The surface this binder covers on a Bacillus exonuclease is made mostly of helices and loops. One helix presents aromatic side chains next to lysines, another offers histidine and glutamine, and the loop that follows it leads through a positively charged stretch.

The target sequence is: MKHLLIIDLESTCFKQGTEPRNFFSEIIEIGAVVLNTETFEIVEEYQTFVKPVLFPTLSEYCLHLTTIRQDEVNNGKSIKDAMNEIASLYNKYDCVFASWGFYDKKQFKQVCERFGVDYPFGHLHISLKHQHGTWIKQRPMGMERALKRHHLPLEGIHHRGIDDARNISKIASQMIHSGWNHEFMN

The starting binder, a 65-residue minibinder, is: VLSEEQLYFIDDEVYIKFLKQFLEEKFPDKGVDVDEYIFSNDDDFEFDDEIDFEEFMSSLEEFLR

A model of the two together, with the target as the first chain:
């Protein structure tokens, strides 16, 4: 494969134990970069806010954690439109969906199922968090620790989807450049 | 029998199954929500520091055989 589609999601959330009845976490930001694994260049970026419909008012916890404002999500795209745009980006390149951990894949599947929207990716997914841990022979670690481990700067605002996607791509580039075998049998 | 390279490209569902089994076996009394740990959007869990990496990797290699 020639490209990684690296995605980081932000979602509606509450401090543990304060969730409203029947809470369902909804995507509110999609940050994505397409990394060329041969040149180590980001060849395209995508960012959108997504309007939550079940729990449209962001909690104080969510506002503080993500720095995403209520007006940004109020003006966000529908989940259907956002998924269509991601599908177009995914199909434009010969790429595999990647993220830092398993959360983003599970969140996409749950949201697509809940709202009756097609899951935009193929069956193959890469958790760069776990690939990184196995590759360096250390326990899986968060993105910020991994950046520090490789002397890479944390740029932008952590817990903003596009900034996190950019930072993840820097780790992925370092992994590939340093000899991580990123070619997959499929 | 898996090669060293195949160990690094483990299918998500296989890896998640291993991780659930490992955490449930090693930390049965901690009250840890295994699904919350595995699928958390948080970058760092303090619980990660309790995992013995040598034991984790040895168990993973055995699970994949």

The structures and binding outcomes here are all computed predictions, with no measured affinity behind them. Each trial makes one substitution in the parent, meaning the best design so far, and is judged against it.

The binder bearing p.Leu7Ile is predicted to stick to the target about as well as the parent. Leu7, in the binder's first helix, only grazes the target's Thr134, and isoleucine makes no lasting contact. So marginal a touch seems to matter little, and Leu7 stays.

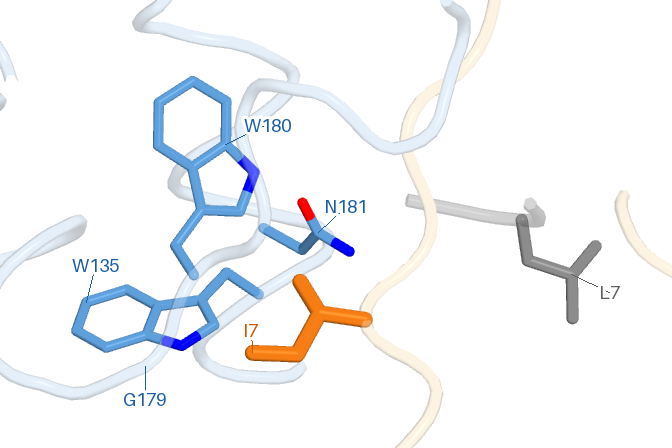
Close-up of p.Leu7Ile near the target's Trp135, Trp180 and Asn181, with the old side chain in gray, the new one in orange and target residues in blue. Dashes in these pictures mark polar contacts in a single prediction; the discussion ignores those that don't recur across predictions.

p.Asp12Leu leaves the binder weaker by prediction. In the second helix, Asp12 rests against the target's Phe102 and His125, hydrogen-bonds to that histidine and forms a salt bridge with Lys105. Leucine can supply neither polar interaction, which may explain the decline, although the variant cannot be placed reliably on the target. It is dropped.

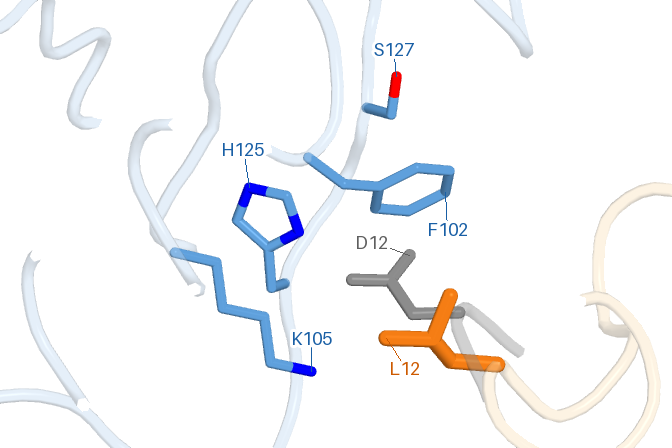
Close-up of p.Asp12Leu with the target's Phe102, Lys105, His125 and Ser127.

Introduced into the same parent, p.Asp12Ile is a predicted setback for binding. Isoleucine branches closer to the backbone than leucine, but it too lacks a carboxylate to offer the target's Lys105 and His125. Again no trustworthy pose emerges, and the aspartate is kept.

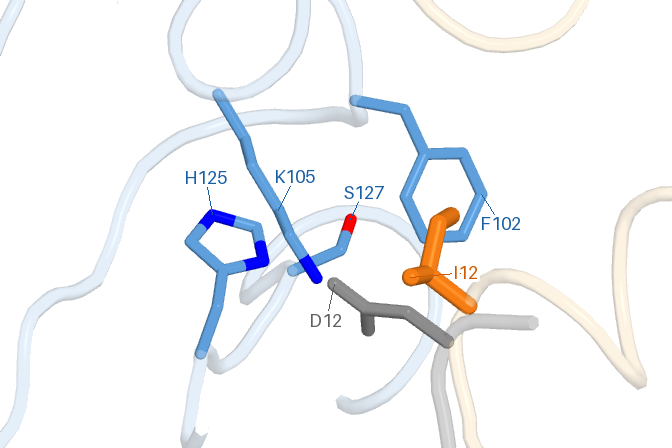
Close-up of p.Asp12Ile, laid onto the parent's pose, with the target's Phe102, Lys105 and His125.

The p.Asp49Asn change seems to do little to predicted binding. The binder's loop residue Asp49 forms salt bridges with the target's Arg139 and Arg145, whereas asparagine makes only a hydrogen bond to Arg139. A neutral polar group apparently suffices, but it brings no advantage and the parent stands.

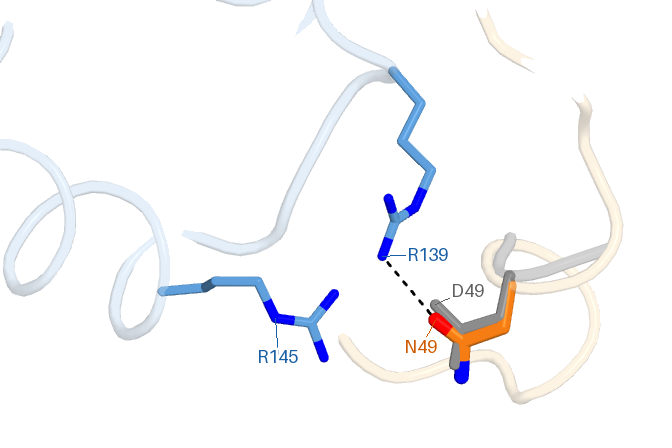
Close-up of p.Asp49Asn with the target's Arg139 and Arg145.

The p.Tyr8Gln variant is predicted to bind the target better. Tyr8, in the first helix, makes a backbone hydrogen bond to the target's Gln131. Gln8 instead lies against Trp180, bonds to it through the backbone and also hydrogen-bonds to the backbone of Asn181. Farther away, the binder's Phe56 and Met57 settle against the target's Arg139 and Lys137, so the benefit may come partly from a reseating of the whole binder. This variant becomes the parent.

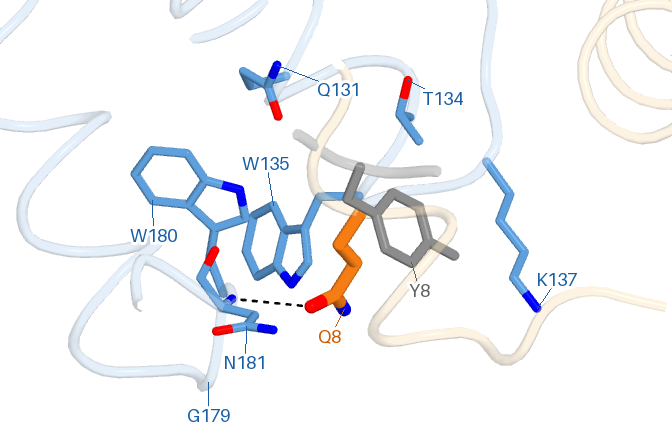
Close-up of p.Tyr8Gln with the target's Gln131, Trp180 and Asn181.

With p.Phe56Tyr, the binder is expected to hold the target as well as its new parent does. Both rings, projecting from the fourth helix, lie against the target's Arg139 and Pro140, so the hydroxyl appears to add little. The binder's Asp43 gains a hydrogen bond to the backbone of the target's Met143, with no net benefit. Phe56 stays.

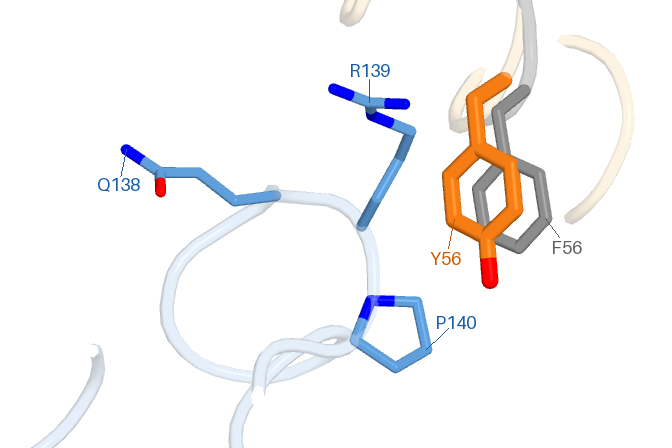
Close-up of p.Phe56Tyr with the target's Gln138, Arg139 and Pro140.

p.Glu36Arg yields a binder of about equal predicted strength. Glu36, in the third helix, scarcely reaches the target's Gln16, while the longer arginine leans on it and makes a hydrogen bond. However, the binder's Glu4 loses a salt bridge to the target's Lys137, and its Phe56 leaves Arg139. These changes may cancel, and the substitution is not kept.

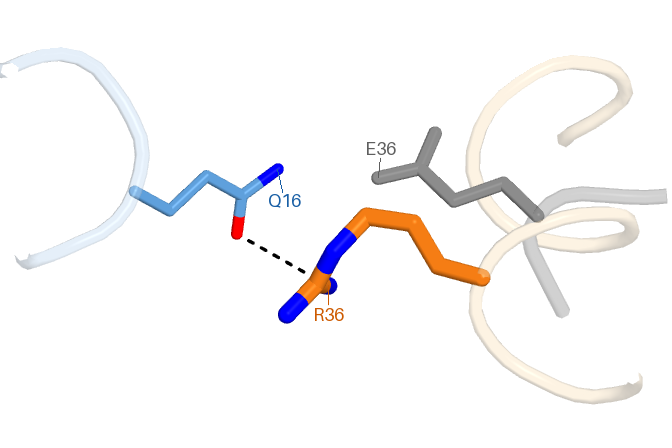
Close-up of p.Glu36Arg with the target's Gln16.

In this parent, p.Ile10Tyr is a computed setback for binding. Ile10, in the loop after the first helix, makes a backbone hydrogen bond to the target's Gln131 and sits against Thr134. Tyrosine gives up both to lie against Gln131 and Phe184, while the binder's neighbouring Phe9 loses its own contact with Phe184. The binder's Glu4 and Phe56 lose contacts too. The larger ring probably displaces a better arrangement, so Ile10 remains.

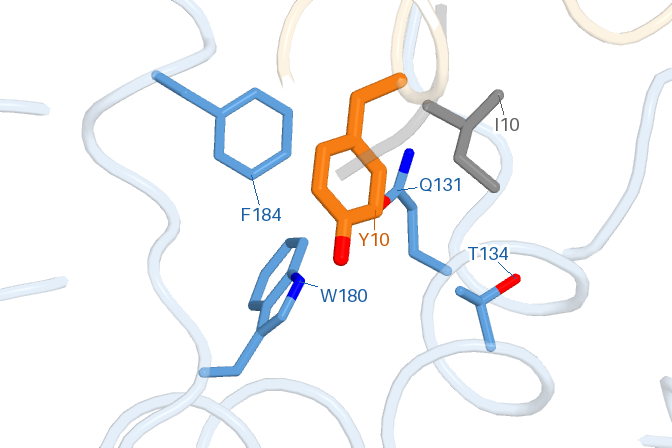
Close-up of p.Ile10Tyr with the target's Gln131, Thr134 and Phe184.

The p.Asp12Met change seems to hurt predicted binding severely, and it is discarded. Methionine is flexible, yet it cannot replace the salt bridge to the target's Lys105 and is a poor hydrogen-bonding partner for His125. The pose is again uncertain. With leucine, isoleucine and methionine all faring worse, the likeliest reading is that this site needs the aspartate's polar chemistry.

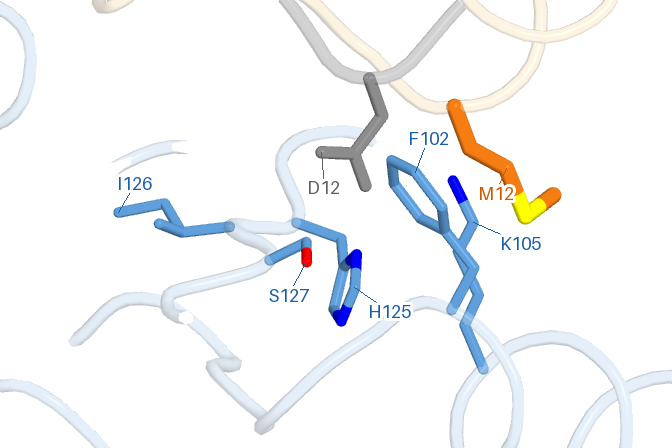
Close-up of p.Asp12Met with the target's Phe102, Lys105 and His125.

The p.Phe47Trp variant binds about as well as the parent in the prediction. The binder's loop residue Phe47 just brushes the target's Arg139, whereas tryptophan rests on Pro140. Meanwhile, the binder's Phe56 loses Arg139 and Pro140, and its Met57 loses Lys137. The larger ring seems to trade one set of contacts for another, and Phe47 is retained.

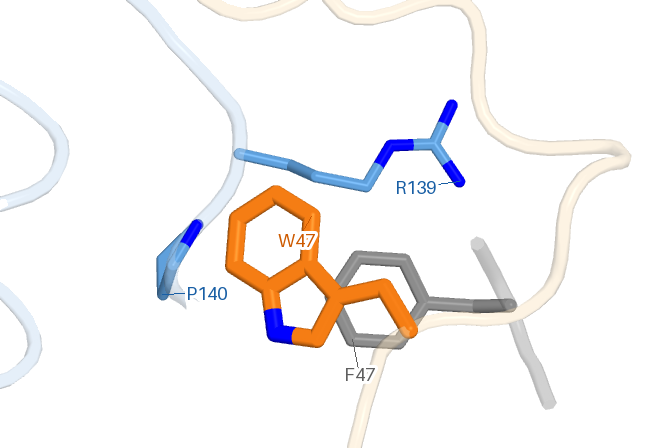
Close-up of p.Phe47Trp with the target's Arg139 and Pro140.

The binder carrying p.Phe39Val is predicted to stick far worse than the parent. From the third helix, Phe39 presses against the target's Phe102 and Lys106, a good setting for a ring that can meet both another aromatic and a lysine's hydrocarbon stem. Valine is probably too short to cover that surface, though there is no dependable pose to confirm it. Phe39 stays.

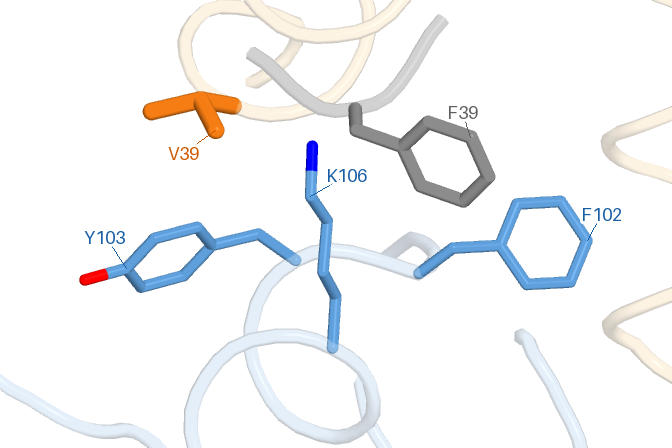
Close-up of p.Phe39Val with the target's Phe102, Tyr103 and Lys106.

p.Asn41Lys leaves predicted binding strength about where it was. The binder's loop residue Asn41 lies against the target's Tyr103. Lysine keeps that contact, adds salt bridges to the target's Asp8 and Glu10, and hydrogen-bonds to the backbone of its Leu9. The charges are well matched, but the binder's Phe56 and Met57 lose their holds on Arg139 and Lys137, perhaps offsetting the gain. The parent is unchanged.

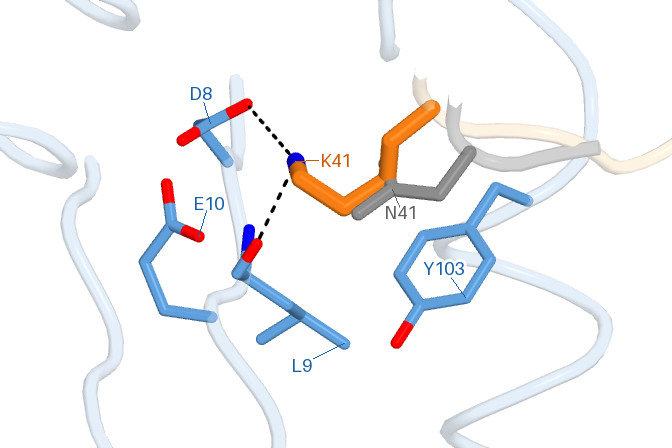
Close-up of p.Asn41Lys with the target's Asp8, Leu9, Glu10 and Tyr103.

Introduced into this binder, p.Pro28Lys is a predicted improvement. Neither residue at this loop position makes steady contact with the target. Elsewhere, the binder's Asp43 gains a backbone-to-backbone hydrogen bond with the target's Met143 but approaches the like charges of Asp8 and Asp164, and the binder's Gln8 loses its bond to the backbone of Asn181. These contacts do not explain the gain, which might reflect a freer loop or the added positive charge. Lys28 joins Gln8 in the parent.

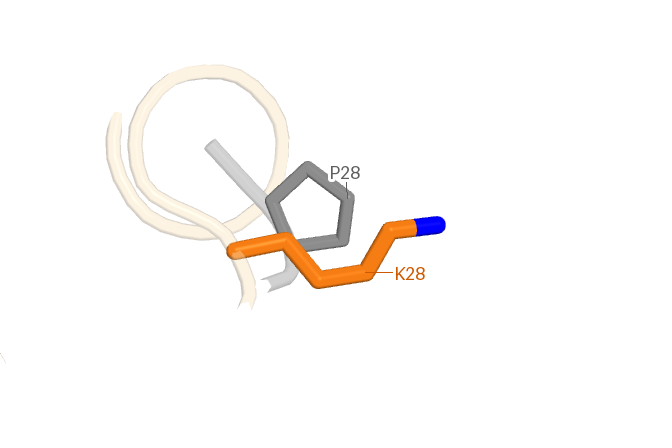
Close-up of p.Pro28Lys, with no target residue near enough to be drawn.

The p.Ile16Ala change appears to hurt predicted binding. Ile16, in the second helix, packs against the target's Phe102, and alanine still touches that ring but has much less surface to offer. The binder's Asp12 also loses its salt bridge to Lys105, while gaining a hydrogen bond to the backbone of the target's Ser127. Isoleucine's bulk may help seat this helix, and it is kept.

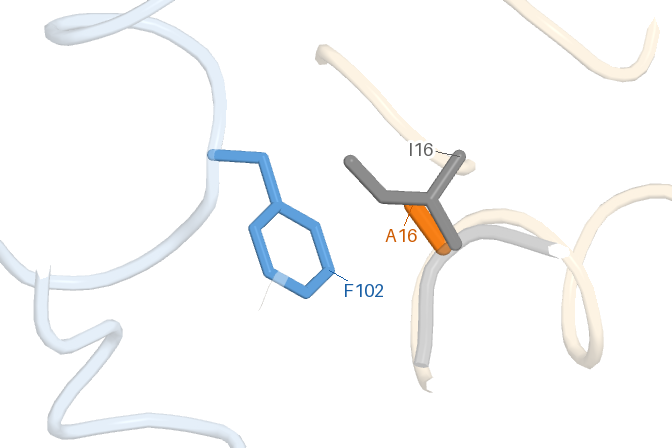
Close-up of p.Ile16Ala with the target's Phe102.

The p.Asp48Gln variant is computed to bind the target worse. Both residues at this loop position make a backbone hydrogen bond to the target's Arg139, and glutamine also lies against it. The binder's Asp43 moves clear of the target's Asp8 and Asp164 but loses its backbone pairing with Met143. The contacts give no clear cause, though removing a negative charge near the target's arginines may contribute. Asp48 stays.

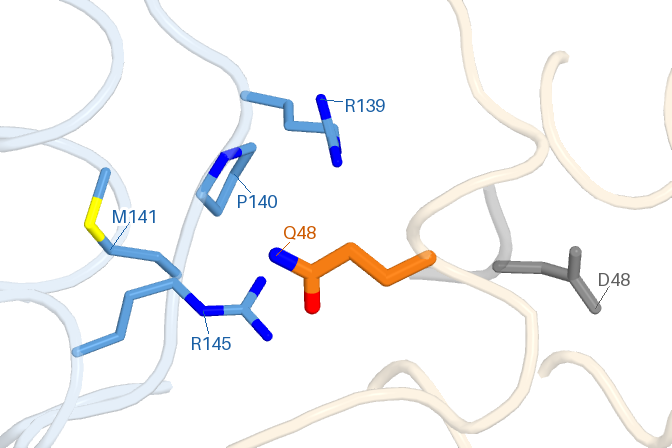
Close-up of p.Asp48Gln with the target's Arg139, Pro140 and Arg145.

The binder bearing p.Phe53Ser is predicted to stick to the target far better than the parent. Phe53, in the fourth helix, lies against the target's Lys137 and Gln138. Serine keeps the Gln138 contact and adds a hydrogen bond to the backbone of Arg139, suggesting that a small polar group suits this loop better than a ring. The binder's Phe9 also gains contact with the target's Gln131, and its Asp43 shifts away from Asp8 and Asp164. That shift alone is unlikely to explain the gain, since p.Asp48Gln shows it too. Ser53 is carried forward.

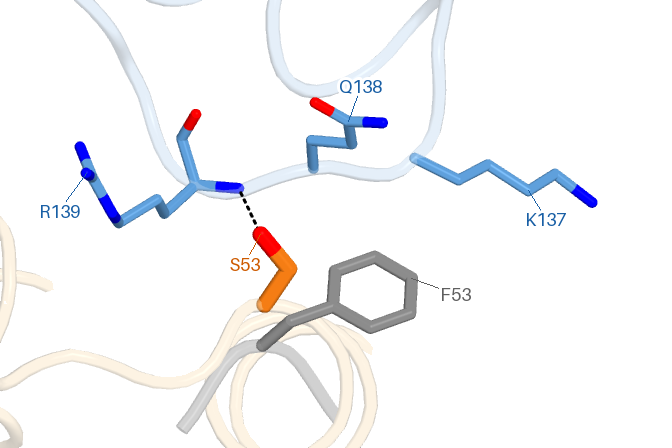
Close-up of p.Phe53Ser with the target's Lys137, Gln138 and Arg139.

The best design overall combines p.Tyr8Gln, p.Pro28Lys and p.Phe53Ser. It is predicted to bind far better than the starting binder, with a confidently modelled interface, although Gln8 is no longer among its steady contacts.

Its sequence is: VLSEEQLQFIDDEVYIKFLKQFLEEKFKDKGVDVDEYIFSNDDDFEFDDEIDSEEFMSSLEEFLR

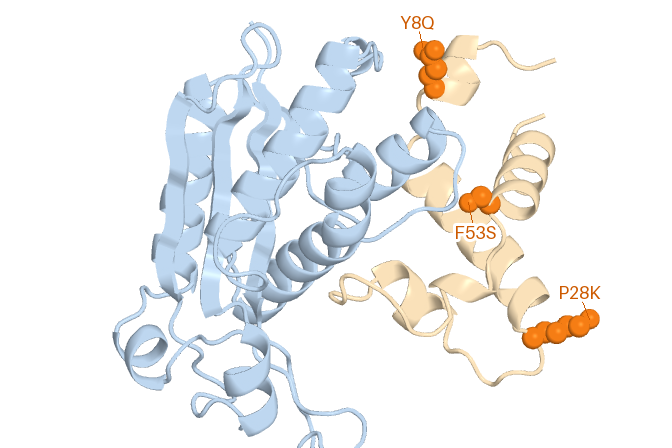
The whole final complex, with the target in pale blue, the binder in pale orange and the side chains that differ from the start as orange spheres.

The predictions favor a binder that covers the target's Phe102 with substantial hydrophobic side chains, here Phe39 and Ile16, and places Asp12 alongside to engage the target's Lys105 and His125. They disfavor shrinking either of the first two or making the third hydrophobic. Near the target's Gln131 and Phe184, they favor the binder's Phe9 followed by isoleucine, rather than tyrosine, at position 10, and glutamine over tyrosine at position 8.

The other main hold is the target's loop from Lys137 to Pro140. Here the predictions favor a small hydrogen-bonding side chain at binder position 53, with an aromatic ring at 56 and Met57 packed beside it. Aspartate is preferred to glutamine at binder position 48, while 49 accepts aspartate or asparagine. Away from the interface, lysine is favored over proline at binder position 28. Extra contacts from longer side chains at binder positions 36, 41 and 47 bring no predicted gain, and each comes with lost packing on that target loop, so any new contact is best weighed against what it displaces.